Student: How does a nanobody grip a surface that mixes acidic side chains, aromatic rings and lysines, when charged groups give up their water so reluctantly? That is the problem at this site on a barstar family protein from Bacteroidota.

The target is: MNHKTYKIKGNKIHSISDFYQEINRLFMKNENWNLGESLDALDDLLYGGYGDLFGLDKITILWKNSEESKKSLGYETTKIYYESKISQPEKYNVKKIKIDLKELQENKGKTYFEIIIEIFKSHKNIELILQ

The starting nanobody is: QVQLVESGGGLVQAGGSLKVSCAASGRTVINFFMAWFRQAPGKEREFVSGIFISGRTDYADSVKGRFTISRDNTKNTVSLQMDSLKPEDTAVYYCAAAESASFYDAGPSDYDYWGQGTQVTVSS

Modelled complex:
Amino acid sequence: MNHKTYKIKGNKIHSISDFYQEINRLFMKNENWNLGESLDALDDLLYGGYGDLFGLDKITILWKNSEESKKSLGYETTKIYYESKISQPEKYNVKKIKIDLKELQENKGKTYFEIIIEIFKSHKNIELILQ
Amino acid sequence: QVQLVESGGGLVQAGGSLKVSCAASGRTVINFFMAWFRQAPGKEREFVSGIFISGRTDYADSVKGRFTISRDNTKNTVSLQMDSLKPEDTAVYYCAAAESASFYDAGPSDYDYWGQGTQVTVSS
Repeated sequence: MNHKTYKIKGNKIHSISDFYQEINRLFMKNENWNLGESLDALDDLLYGGYGDLFGLDKITILWKNSEESKKSLGYETTKIYYESKISQPEKYNVKKIKIDLKELQENKGKTYFEIIIEIFKSHKNIELILQ
Repeated sequence: QVQLVESGGGLVQAGGSLKVSCAASGRTVINFFMAWFRQAPGKEREFVSGIFISGRTDYADSVKGRFTISRDNTKNTVSLQMDSLKPEDTAVYYCAAAESASFYDAGPSDYDYWGQGTQVTVSS
């Protein structure tokens, strides 16, 4: 059984872009291209069909300093993320995004950090440990 | 830069089958999220099927079970096998590629490269 442990450096994550830089550092280091900075790209990576995850049966992810990351990818970051997309109706499904933003503002939605956590947890071969 | 060229469109009777293919040049299809879209007269371009970099596939509800997307990394092509065709499937079919997964916010603007399209006509 091929098993590997990865450490996310949470103290270096101050923005959504920083998060994807860390993901690329850990999982795409031997590729001649970079993973895109989107939740769908993250989800696809975790199926293990390419990158450093290729050929692994199980992985453990230690998210170091995760409380710092939780704050950096929290409510305000998530609000700005949705607002920037709503201003671009030619590029994004604004109707859906407005619903997501409203739910966030009513404390019924999830922050960007929480969405990332759900994505990790939705993959059975991944053990996520917040530290 | 990437060029996408569709082929294999044509006229087919309802209930029949057709396979459309998309040849890519410039870069390998393995590094893209590849999708098929279609546009019928007077309608907006709509998602049909996609294949992720991982090889995982996705389908619009209207075609699920009837269409199959596949990728041939050796020939640098993506194909859509269309079975049990209906007159409602009549459209111009477009191949599209995105450098990152963008299905979360799904829409044609999430794709960076487009082919010119191939006509599929399904007669009653």

Tutor: In general, buried polar groups need new partners, while rings welcome nonpolar cover. Every structure and binding effect here is a computed prediction, with no experiment behind it. Numbering runs sequentially along each chain, without an antibody scheme.

Student: The starting binder has no reliable pose, so its contacts are unknown. What do S109→G and D110→S in its CDR3 loop do?

Tutor: Predicted binding is stronger, and both are kept. G109 forms a backbone-to-backbone hydrogen bond with target E90, and S110 bonds to the backbone of target K91. Added flexibility or less negative charge near E90 could be responsible.

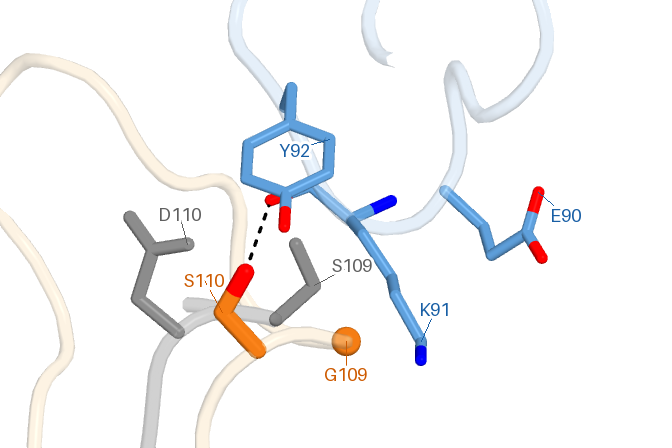
S109→G and D110→S near target E90, K91 and Y92, with old side chains gray, new ones orange and target residues blue. These views use one predicted model apiece and draw its polar contacts as dashes; only those that persist from model to model count as bonds in the text.

Student: In CDR2, R56 makes a salt bridge with target D43 and rests against Y47. In CDR3, S100 contacts target G36 and bonds through its backbone to S38. What about R56→Y with S100→W?

Tutor: That mutant scores below the best design so far. Y56 still meets target Y47, and W100 reaches target W33, L35 and G36. The lost salt bridge may outweigh the added packing, though other contacts shift too.

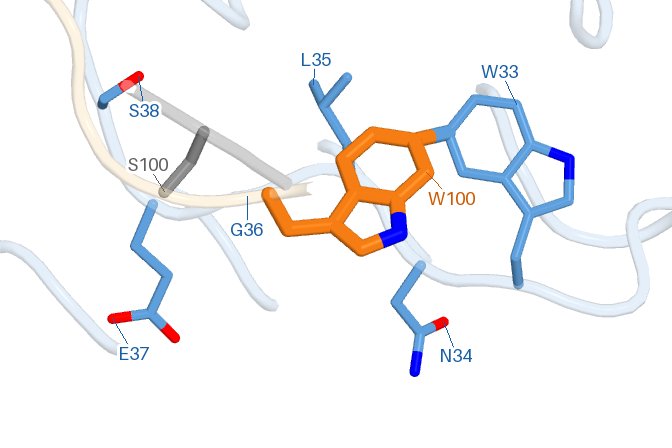
S100→W beside the target stretch from W33 to S38.

Student: N31 in CDR1 lies against target W33 and hydrogen-bonds to it. How does N31→G fare?

Tutor: Predicted binding is about the same, so N31 stays. G31 only grazes W33, suggesting that the asparagine's contacts are dispensable.

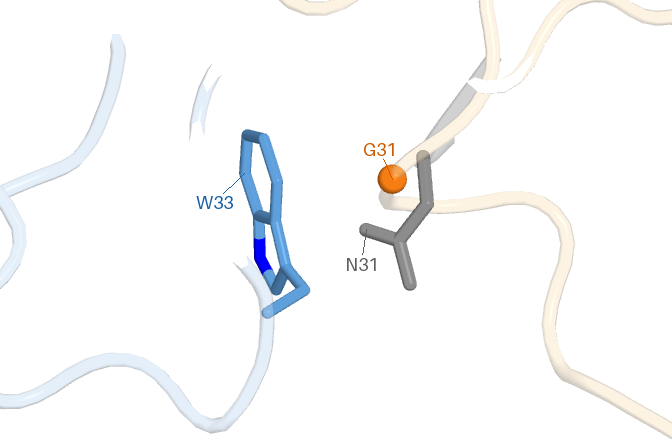
N31→G beside target W33.

Student: S54 in CDR2 bonds to target D44 through both backbone and side chain, and touches Y50. What happens with S54→D?

Tutor: Predicted binding is far weaker, and no dependable pose emerges. Aspartate probably puts a repelling charge where serine donates a hydrogen bond to D44.

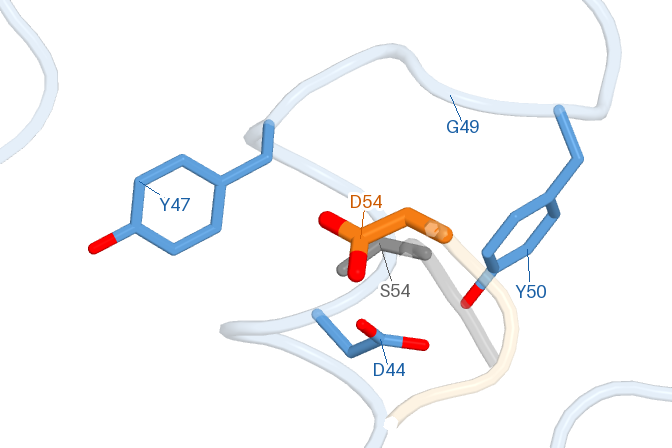
S54→D with target D44, Y47, G49 and Y50.

Student: And S54→K with R56→L, changing the partners of target D44 and D43?

Tutor: This scores far below the best design so far, again without a trustworthy pose. Lysine may not fit where serine does, and leucine cannot form a salt bridge. Either could be the cause.

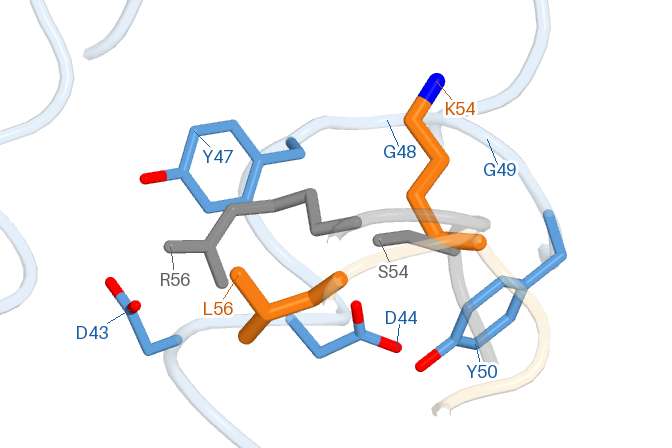
S54→K and R56→L near target D43, D44, Y47 and Y50.

Student: Binder S100 meets target G36 and S38, while A106 in CDR3 skims target K91, Y92 and N93. What of S100→T with A106→F?

Tutor: The pair weakens predicted binding. T100 keeps the G36 contact but loses the S38 bond, and F106 finds no steady partner. Binder S102 also lets go of target D40. New contacts form elsewhere, so the extra bulk may be rearranging the loop.

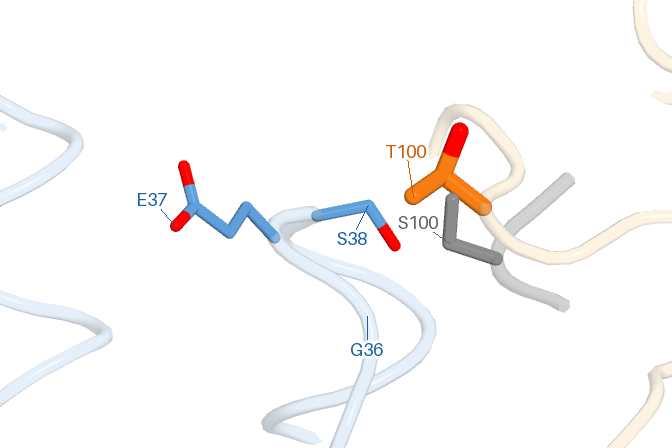
S100→T with target G36, E37 and S38.

Student: I53 in CDR2 sits against target W33 and Y50. How about I53→F, with A106→M at that lightly touching alanine?

Tutor: It scores below the best design so far. F53 adds target L35, but M106 makes no lasting contact, and hydrogen bonds to target W33 and S38 disappear. The larger side chains may displace their neighbors.

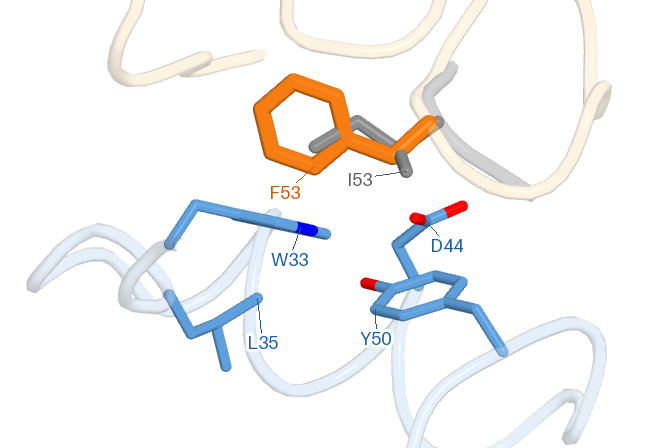
I53→F among target W33, L35, D44 and Y50.

Student: What does I53→P alone do beside those same two rings?

Tutor: It strengthens predicted binding and is carried forward. P53 touches target Y50 but not W33 in this model, and some other contacts vanish. The contacts don't explain the gain; proline may hold CDR2 in a suitable shape.

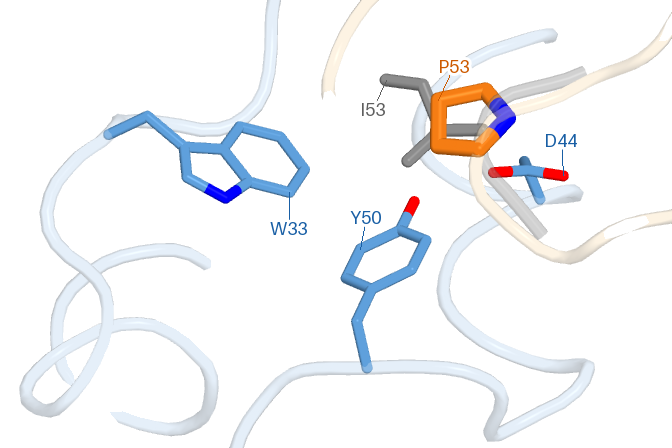
I53→P with target W33, D44 and Y50.

Student: F52 in CDR2 lies against target D44, and A101 in CDR3 brushes target S38. What follows from F52→N with A101→N?

Tutor: Weaker predicted binding. N52 gains a hydrogen bond to D44, N101 hardly engages, and binder G107 loses its backbone bond to target K91. Perhaps the new bond cannot repay the loss of the ring, although neither mutation is isolated.

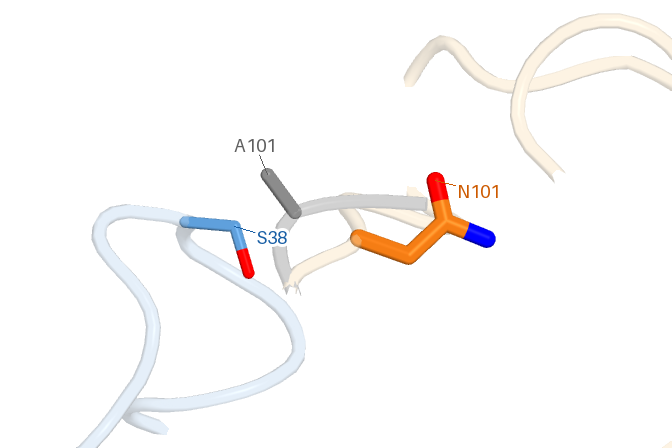
A101→N beside target S38.

Student: F103 in CDR3 rests on target D40. What does F103→R change?

Tutor: The mutant scores about level with the best design so far and is not kept. R103 bonds to D40 through its backbone, with no salt bridge, so its charge seems to go unused.

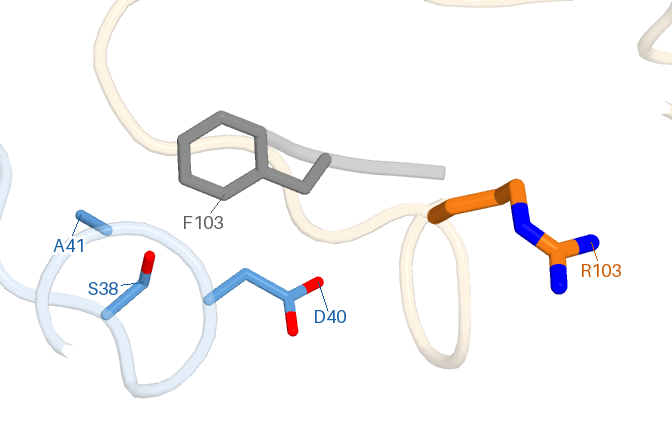
F103→R near target S38, D40 and A41.

Student: Binder N31 now leans on target W33, while S100 scarcely reaches target G36. What about N31→G with S100→G?

Tutor: Predicted binding is stronger, and both stay. G31 has little contact with W33, while the G100 backbone bonds to target S38. Since N31→G alone is neutral in an earlier design, S100→G is the likelier contributor, perhaps by letting the backbone approach.

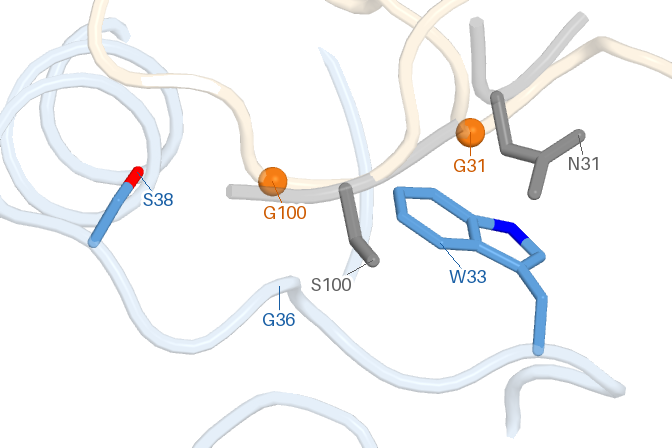
S100→G and N31→G with target W33, G36 and S38.

Student: Binder F52 covers target D44, and S110 contacts target K91. How do F52→Y and S110→D fare?

Tutor: Together they score far below the best design so far. Y52 keeps its contact, but D110 only skims target K91 and Y92, and binder D105 loses a backbone bond to target N93. Restoring negative charge near target E90 is a plausible cause.

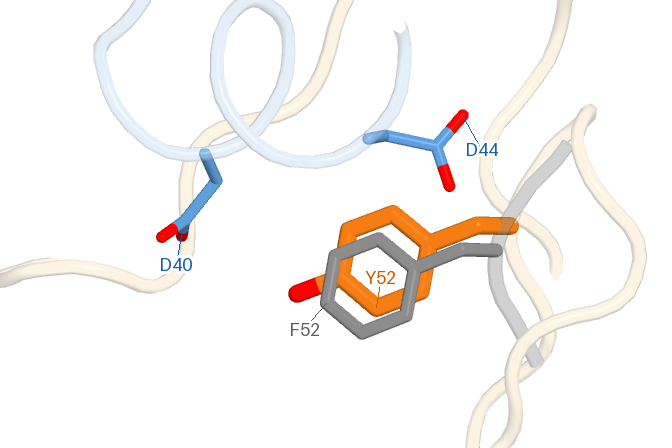
F52→Y beside target D40 and D44.

Student: Binder F103 now bonds to target D40 through its backbone. And F103→G?

Tutor: That scores above the best design so far and replaces it. G103 hardly meets D40, but binder residues 100 to 102 gain contacts with target G36, A41 and S38, while binder D105 loses its links to target K85 and N93. Glycine may let the loop settle in a way that phenylalanine and arginine do not.

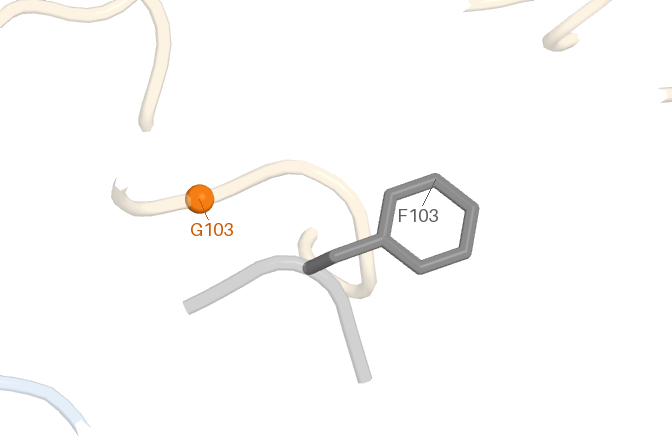
F103→G, with the old binder laid onto the new pose and no target residue close enough to draw.

Student: In CDR3, Y104 lies on target D40, and G107 shares a backbone bond with target K91. What about Y104→K with G107→L?

Tutor: Predicted binding strengthens, and both are retained. L107 keeps the backbone bond and nestles against target E90, K91 and Y92, while K104 has no stable partner. Leucine covering the ring and the carbon stretches of those charged side chains may explain it, but the mutations are not separated.

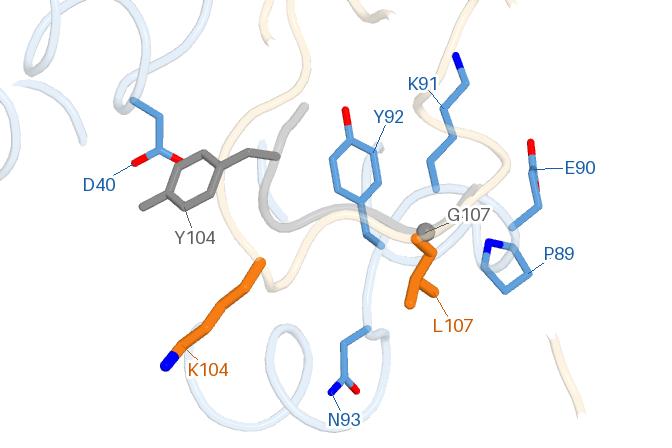
G107→L and Y104→K with target D40 and the stretch from P89 to N93.

Student: D105 in CDR3 forms a salt bridge with target K96. What does D105→L do?

Tutor: It weakens predicted binding. L105 has no persistent target contact, which suggests that the charge pair is useful.

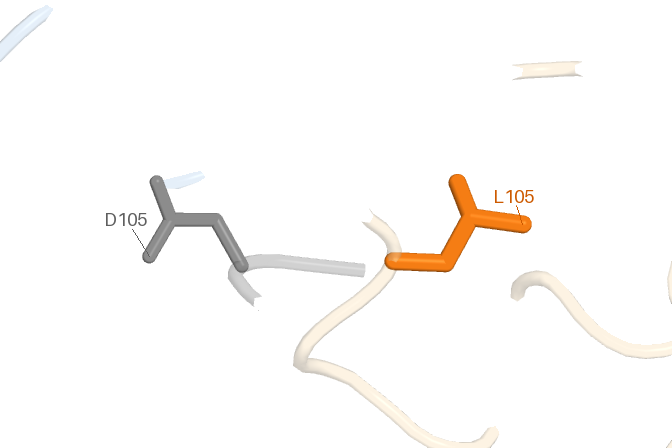
D105→L, with the old binder overlaid on the new pose and no target residue near enough to draw.

Student: What about F52→Y alone, where the binder's ring meets target D44?

Tutor: Predicted binding is essentially unchanged, and F52 stays. Tyrosine makes the same contact, so either ring seems to serve. That points to S110→D in the earlier pair, although the surrounding design differs.

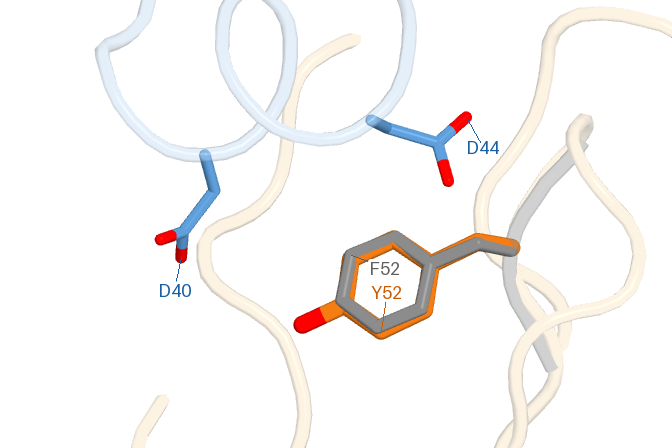
F52→Y with target D40 and D44.

Student: I30 in CDR1 rests against target W33. How does I30→S compare?

Tutor: It scores about even, so I30 remains. S30 only brushes W33, implying that this packing adds little.

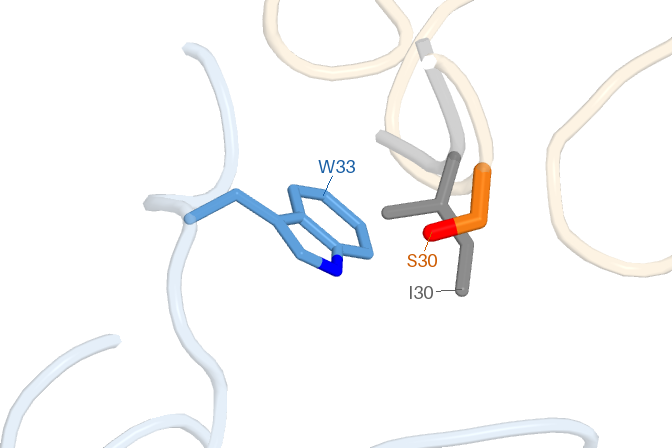
I30→S beside target W33.

Student: And I30→W with F52→S, at the contacts with target W33 and D44?

Tutor: Predicted binding is weaker. W30 finds no steady contact, S52 hydrogen-bonds to D44, and binder S110 loses its bond to target K91. As with asparagine, a polar group seems a poor substitute for the ring at 52, though W30 may share the blame.

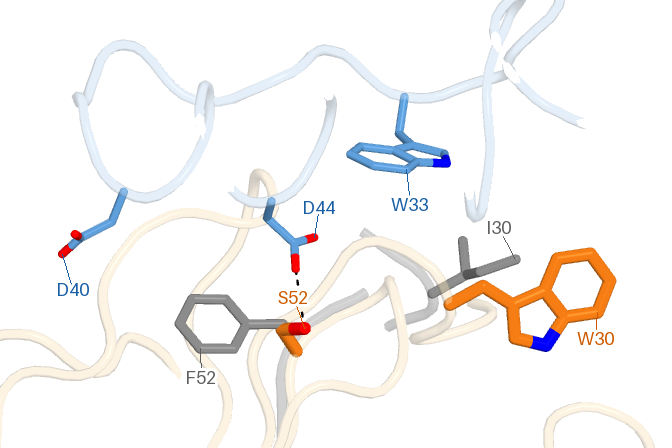
F52→S and I30→W with target W33, D40 and D44.

Student: Which design is best overall?

Tutor: The one carrying N31→G, I53→P, S100→G, F103→G, Y104→K, G107→L, S109→G and D110→S. It scores far above the start, and its interface is confidently predicted.

Its sequence is: QVQLVESGGGLVQAGGSLKVSCAASGRTVIGFFMAWFRQAPGKEREFVSGIFPSGRTDYADSVKGRFTISRDNTKNTVSLQMDSLKPEDTAVYYCAAAEGASGKDALPGSYDYWGQGTQVTVSS

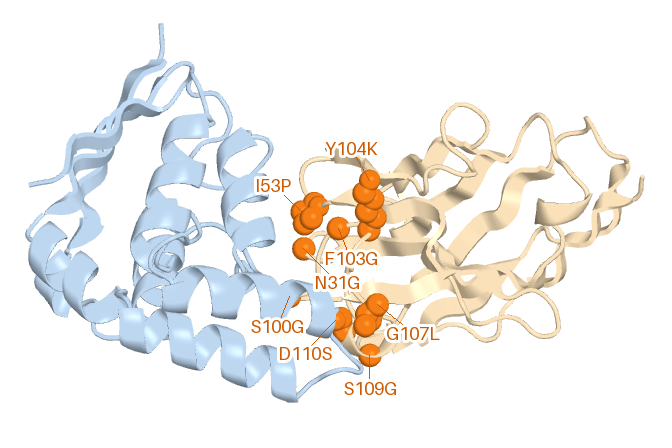
The final complex, with the target pale blue, the binder pale orange and side chains that differ from the start as orange spheres.

Student: So what does this target want from a binder?

Tutor: At target D43 and D44, the predictions favor a small hydrogen-bond donor at binder position 54, an aromatic ring at 52, and arginine at 56, which bridges both acids in the final model. Proline at 53 sits against target W33 and Y50.

In CDR3, they favor glycines at 100 and 103, around the S102 that bonds to target D40, and an acid at 105 facing target K96. Along the target's E90 to Y92 loop, the favored design uses leucine packing at 107 and hydrogen bonds to the target backbone from L107, G109 and S110.

The predictions argue against aspartate at 54, probably also at 110, and against losing the acid at 105. Less certainly, because those mutations come in pairs, they disfavor removing R56 or the ring at 52, and adding bulk at 53, 100 or 106.